# Fitting a helical minibinder to a ClpX-type ZB domain

How does a small protein grip a surface that is greasy in the middle and charged at the edges? It has to cover exposed aromatic rings without crowding them, while offering the surrounding polar groups partners that can compete with water. That is the problem posed by this target, a ClpX-type ZB domain-containing protein from Candidatus Staskawiczbacteria. All structures and binding outcomes here are computed predictions, and none comes from a laboratory measurement.

The target sequence, possibly one domain of the protein: MCSKVLTAEQEEFVWFFICSHMSPDDKNPCEVIKENYGGDRSRYLRAMANWHDIIFCDVCGKANKQDTSVFQANIENTDVNLCSDCAV

The starting binder, 89 residues long: SDEVKEEIRRLREKTREKLEGPTLRLMFSDDREEKLRISEDQLIVLEDIIEEYEELLKEFPDDEKARFFYNVARRYYNLIKRIYNRLRQ

The binder presents its first and third helices to a target helix bearing Phe13, Phe16 and Phe17, and to the nearby loops. Each mutant is made from the incumbent, the best design so far, and compared with it.

## L79F

Binder Leu79, in the third helix, rests against the target's Glu9, Glu12 and Phe13. What does an aromatic ring do here?

Predicted stability is essentially unchanged, so the starting design stays. Phe79 touches both glutamates but misses target Phe13, so the extra bulk seems to buy no extra packing.

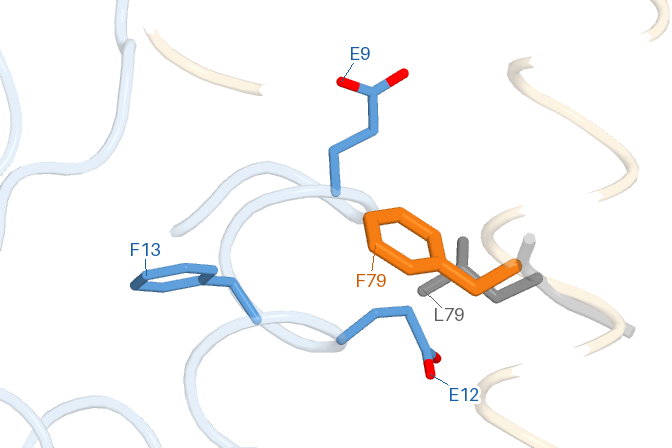
L79F beside target Glu9, Glu12 and Phe13, with the old side chain gray, the new one orange and the target's residues blue. Throughout, dashed lines are the polar contacts of just the one model drawn; the text counts only contacts that most of the models share.

## T23Y

Binder Thr23, in the first helix, sits against target Phe13 and Phe16. How does tyrosine fare between them?

The swap is predicted to destabilize the complex severely, and no reliable binding arrangement emerges. A site that fits threonine may simply lack room for a ring.

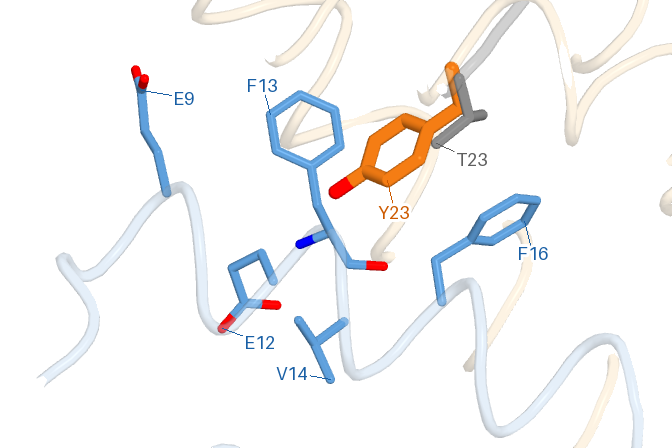
T23Y laid onto the incumbent's pose, with target Glu9, Glu12, Phe13, Val14 and Phe16.

## L24V + F68V + L79I

Binder Leu24 touches target Phe17, and Leu79 meets Glu9, Glu12 and Phe13. Binder Phe68, in the third helix, nestles among target Trp15, Cys19, Met22, Asn28 and Pro29. What happens when all three become beta-branched?

Together they are predicted to destabilize the complex greatly, leaving its geometry uncertain. Valine would fill less of the Phe68 site, and beta-branched residues favor helices less than leucine does, but no single swap can be blamed.

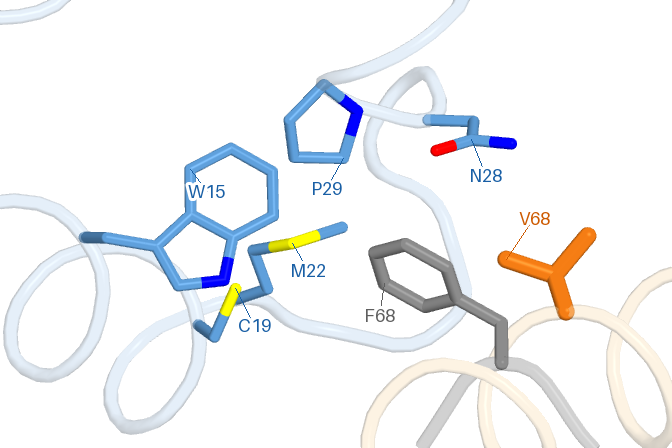
F68V with target Trp15, Cys19, Met22, Asn28 and Pro29.

## E20D

Binder Glu20, in the first helix, lies against target Phe17 and His21 and hydrogen-bonds to the histidine. Does one methylene matter?

It does: the swap is predicted to stabilize the complex, and this mutant becomes the incumbent. Asp20 keeps its bond and packing with target His21 but lets go of Phe17. Withdrawing a charge from the ring might help, although the contacts alone do not explain the gain.

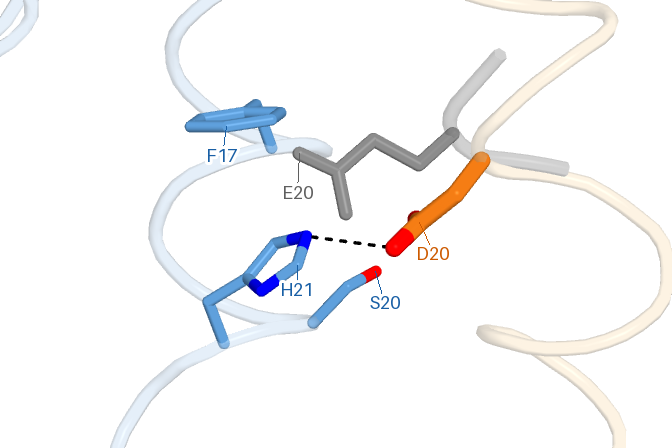
E20D with target Phe17, Ser20 and His21.

## I8L + D20S + L79F

Binder Ile8, early in the first helix, has no lasting target contact. Asp20 bonds to target His21, and Leu79 still meets Glu9, Glu12 and Phe13. What comes of changing them together?

The combination is predicted to stabilize the complex, and all three swaps are carried forward. Leu8 reaches target Pro24, binder Ser20 hydrogen-bonds to target Ser20 while touching His21, and Phe79 keeps the leucine's partners. Binder Lys5 and Arg9 also pick up salt bridges to target Asp25. L79F was neutral alone in the starting design, and the credit here cannot be divided.

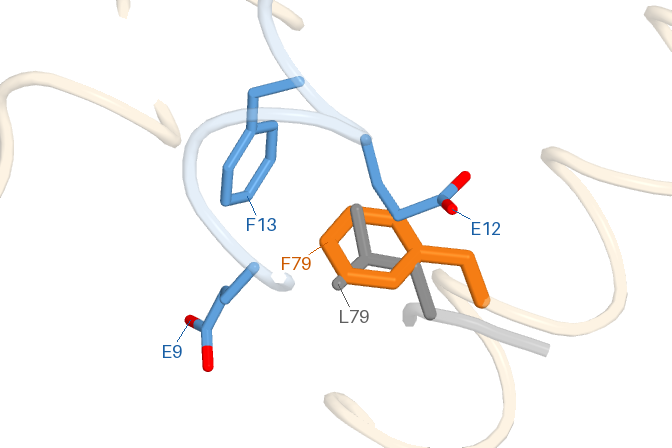
L79F with target Glu9, Glu12 and Phe13.

## R12L

Binder Arg12, in the first helix, hydrogen-bonds to the backbone of target Cys19 and Met22 and leans on Pro24. How does a purely hydrophobic side chain compare?

The complex is predicted to be about as stable as before, and the incumbent stays. Leu12 touches target Ser20 and Pro24, while binder Arg16 gains a bond to the backbone of target Ser20. These contacts may offset the lost ones.

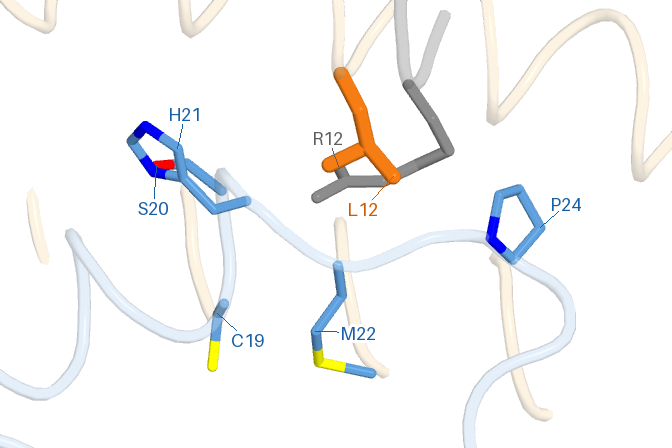
R12L with target Cys19, Ser20, His21, Met22 and Pro24.

## S20P + M27I + F68L

Binder Ser20 contacts target Ser20 and His21. Binder Met27, late in the first helix, lies on target Phe13 and Ile54, while Phe68 meets Trp15, Met22, Asn28 and Pro29. What do proline, isoleucine and leucine make of these sites?

This trio is predicted to destabilize the complex sharply, with no dependable placement of the binder. Proline lacks the backbone NH that a helix needs, making it a natural suspect, though either hydrophobic swap could contribute.

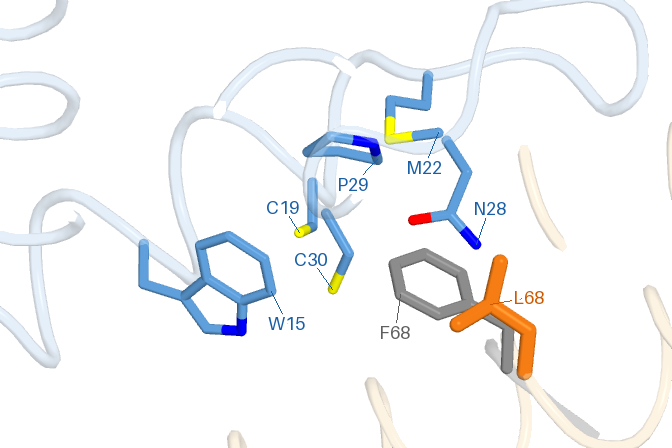
F68L laid onto the incumbent's pose, with target Trp15, Cys19, Met22, Asn28, Pro29 and Cys30.

## L8M + T15D + L26F

Along the binder's first helix, Leu8 touches target Pro24, Thr15 touches target Ser20, and Leu26 touches target Phe13. How does the interface respond to a flexible chain, an acid and a ring?

The mutant is predicted to destabilize the complex heavily, and its docking is unresolved. Asp15 may bury a charge near target Phe16, or Phe26 may crowd Phe13, but these possibilities cannot be separated.

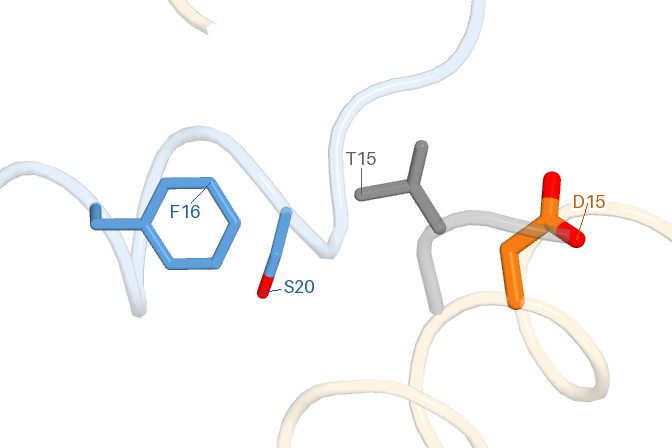
T15D laid onto the incumbent's pose, with target Phe16 and Ser20.

## R9E

Binder Arg9, in the first helix, forms a salt bridge with target Asp25. What follows from reversing its charge?

Predicted stability hardly moves, and the swap is not kept. Glu9 touches target Pro24 and sits near the like-charged Asp25. Water probably screens charges at this edge.

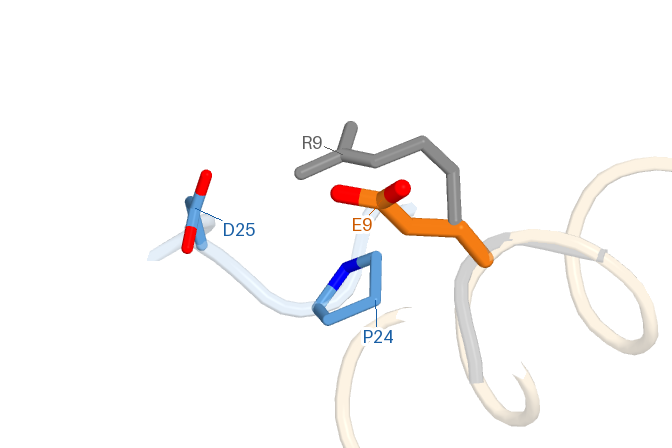
R9E with target Pro24 and Asp25.

## K5Y

Binder Lys5, a helical turn earlier, also pairs with target Asp25. What does tyrosine offer there?

Again the prediction is a draw, leaving the incumbent in place. Tyr5 lies on target Pro24 and Asp25 and hydrogen-bonds to the aspartate, while binder Arg9 loses its salt bridge. This looks like an even trade.

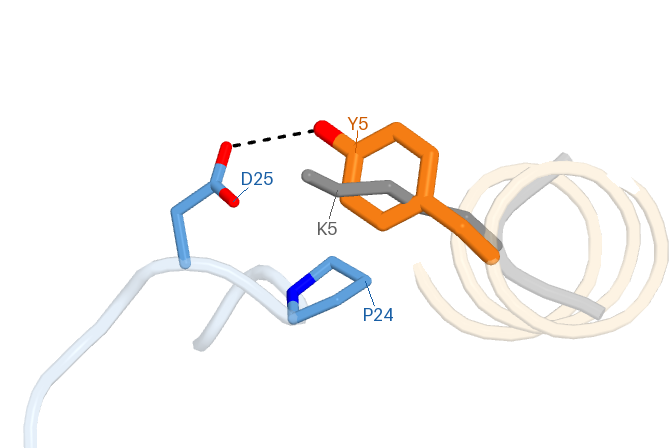
K5Y with target Pro24 and Asp25.

## V72W

Binder Val72, in the third helix, contacts target Phe16 and Cys19. What happens with the largest side chain of all?

Tryptophan is predicted to destabilize the complex. It keeps both partners and adds target Ser20, but binder Leu19 and Thr23 lose Phe16, which now meets Arg75 and Phe79. The indole seems to gain contact at its neighbors' expense.

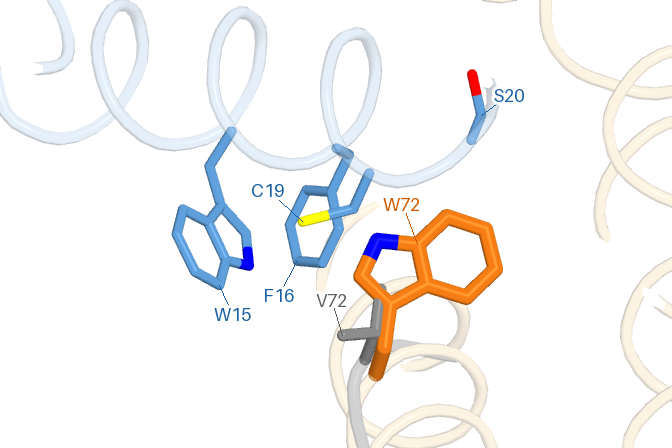
V72W with target Trp15, Phe16, Cys19 and Ser20.

## T23E

In the incumbent, binder Thr23 rests on target Phe16. How is a carboxylate received here?

The swap is predicted to destabilize the complex drastically, and no trustworthy bound structure results. Burying a charge among phenylalanines is costly. Since tyrosine also fared badly, the site probably calls for something both small and uncharged.

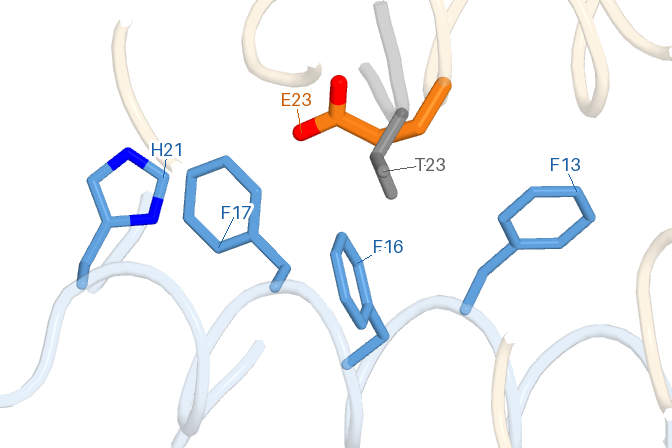
T23E laid onto the incumbent's pose, with target Phe13, Phe16, Phe17 and His21.

## L8I + R12L + F28M

Binder Leu8 touches target Pro24, and Arg12 bonds to the backbone of target Cys19 and Met22. Binder Phe28, at the end of the first helix, lies on target Ala63, Asn64 and Lys65. Where do three nonpolar replacements lead?

They leave predicted stability about level and are not adopted. Ile8 keeps target Pro24, Leu12 meets target Ser20, and Met28 only grazes Lys62, Ala63 and Asn64. As with R12L alone, binder Arg16 gains a backbone bond to target Ser20, which may compensate.

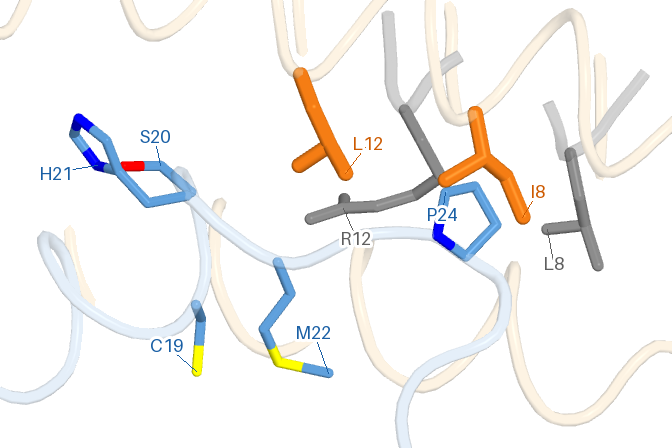
R12L and L8I with target Cys19, Ser20, His21, Met22 and Pro24.

## R75D

Binder Arg75, in the third helix, pairs with target Glu12 but also lies near the positive Arg41. Which charge suits such mixed company?

The prediction favors arginine, since aspartate is predicted to destabilize the complex. Asp75 gives up the salt bridge and lies against target Phe16, which loses binder Leu19 and Thr23. Escaping Arg41 apparently does not repay these losses.

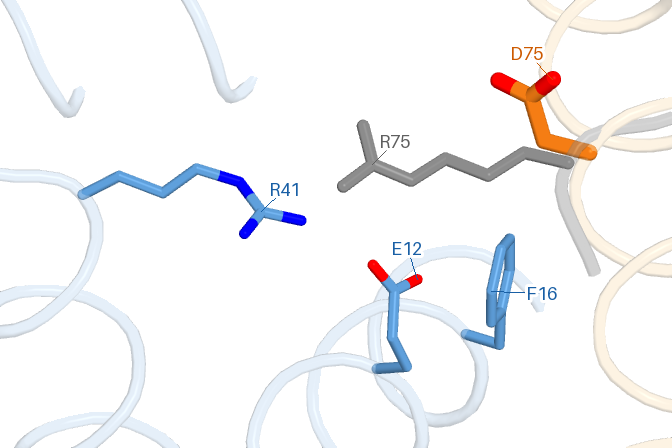
R75D with target Glu12, Phe16 and Arg41.

## S20A

Binder Ser20 hydrogen-bonds to target Ser20 and touches His21. How much is its hydroxyl worth?

Very little, it seems: predicted stability holds steady, and the incumbent keeps serine. Ala20 merely brushes target Phe17, Ser20 and His21, suggesting that small size matters more here than the hydrogen bond.

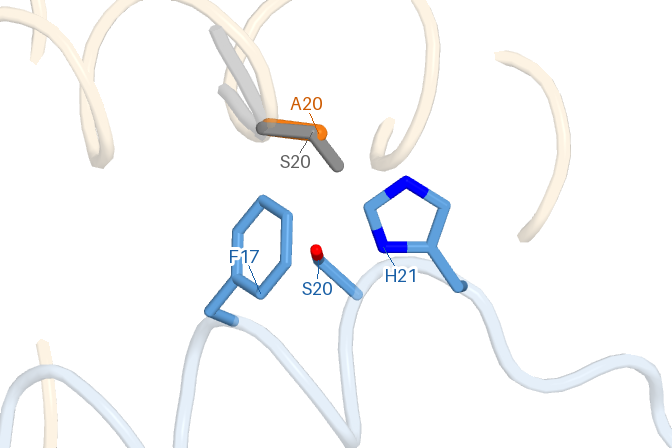
S20A with target Phe17, Ser20 and His21.

## F28Q

Binder Phe28 covers the target loop at Ala63, Asn64 and Lys65. What changes when an amide replaces the ring?

Glutamine is predicted to stabilize the complex, giving a new incumbent. Gln28 retains those neighbors and adds a hydrogen bond to the backbone of target Asn64, plausibly a better match for a polar loop. Binder Met27 also reaches target Phe17, although binder Arg25 comes near the like-charged target Lys65.

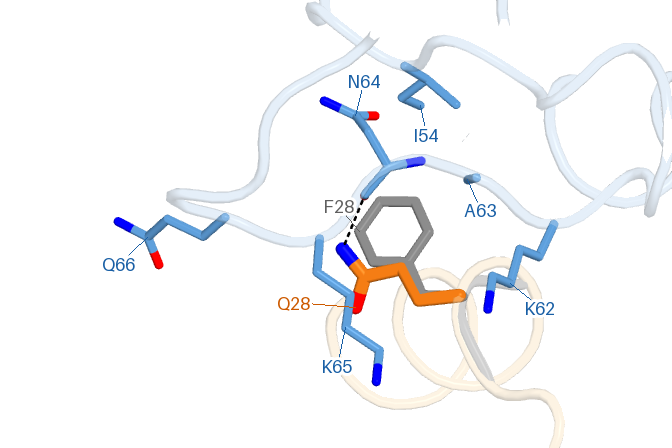
F28Q with target Ile54, Lys62, Ala63, Asn64, Lys65 and Gln66.

## L19F

Binder Leu19, midway along the first helix, presses on target Phe16. How does ring against ring compare?

This swap is predicted to destabilize the complex strongly. Phe19 keeps no consistent target contact, and binder Thr23 shifts from target Phe16 and Phe17 to Phe13. The rigid ring probably cannot fit where leucine does.

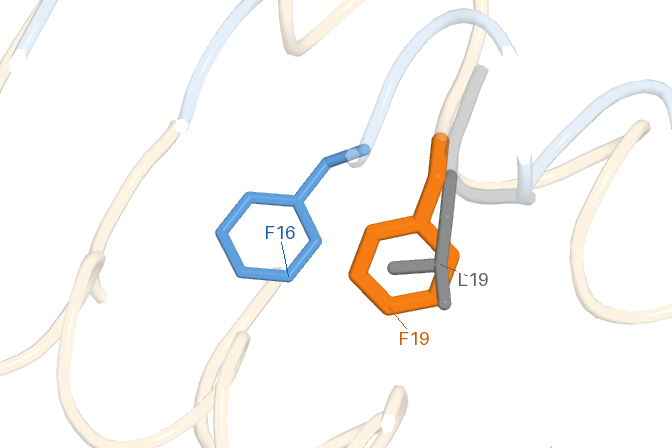
L19F with target Phe16.

## R12L + Y76I + F79Y

Binder Arg12 bonds to the backbone of target Cys19 and Met22. In the third helix, Tyr76 lies on target Phe16, and Phe79 on Glu9, Glu12 and Phe13. What is the joint effect of these swaps?

They are predicted to destabilize the complex markedly, and the binder finds no convincing position. R12L was tolerated earlier, so suspicion falls on the lost ring at 76, the added hydroxyl at 79, or the combination.

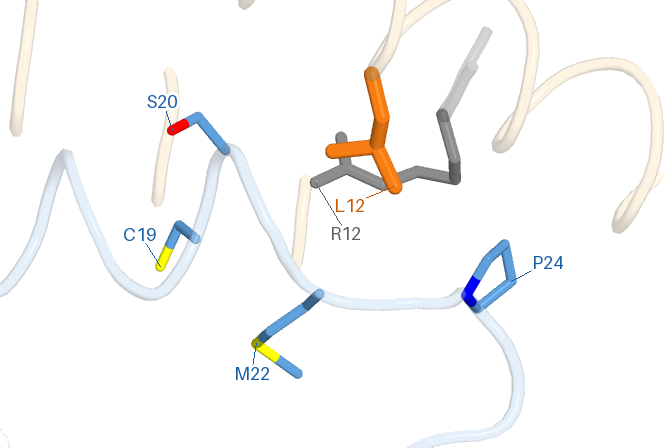
R12L with target Cys19, Ser20, Met22 and Pro24.

## The resulting design

The best design overall is the F28Q mutant, which carries I8L + E20S + F28Q + L79F relative to the start. It is predicted to form a far more stable complex than the starting binder, with a confidently modelled interface.

Its sequence: SDEVKEELRRLREKTREKLSGPTLRLMQSDDREEKLRISEDQLIVLEDIIEEYEELLKEFPDDEKARFFYNVARRYYNFIKRIYNRLRQ

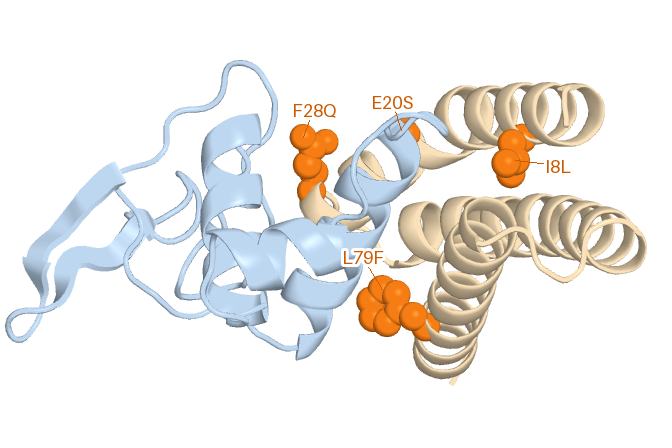
The whole final complex, with the target pale blue, the binder pale orange and the side chains that differ from the start as orange spheres.

## What this target wants

The predictions favor a close hydrophobic fit over target Phe13, Phe16 and Phe17. Binder Leu19, Thr23, Leu24, Leu26, Met27, Val72, Tyr76, Phe79 and Ile83 supply it, while Phe68 fills the neighboring site at target Trp15 and Pro29. The clearest preferences are leucine at 19, a small uncharged residue at 23 and a compact one at 72. Phe68 and Tyr76 are prudent to keep, though they were changed only alongside other residues.

Around this core, the predictions favor a small side chain at binder position 20, glutamine at 28 to bond with the loop backbone, and arginine at 75 to pair with target Glu12. Binder positions 5, 9 and 12 appear more forgiving. The things to avoid are larger rings at 19, 23 or 72, an acid at 23 or 75 and, on general grounds, proline within a contacting helix.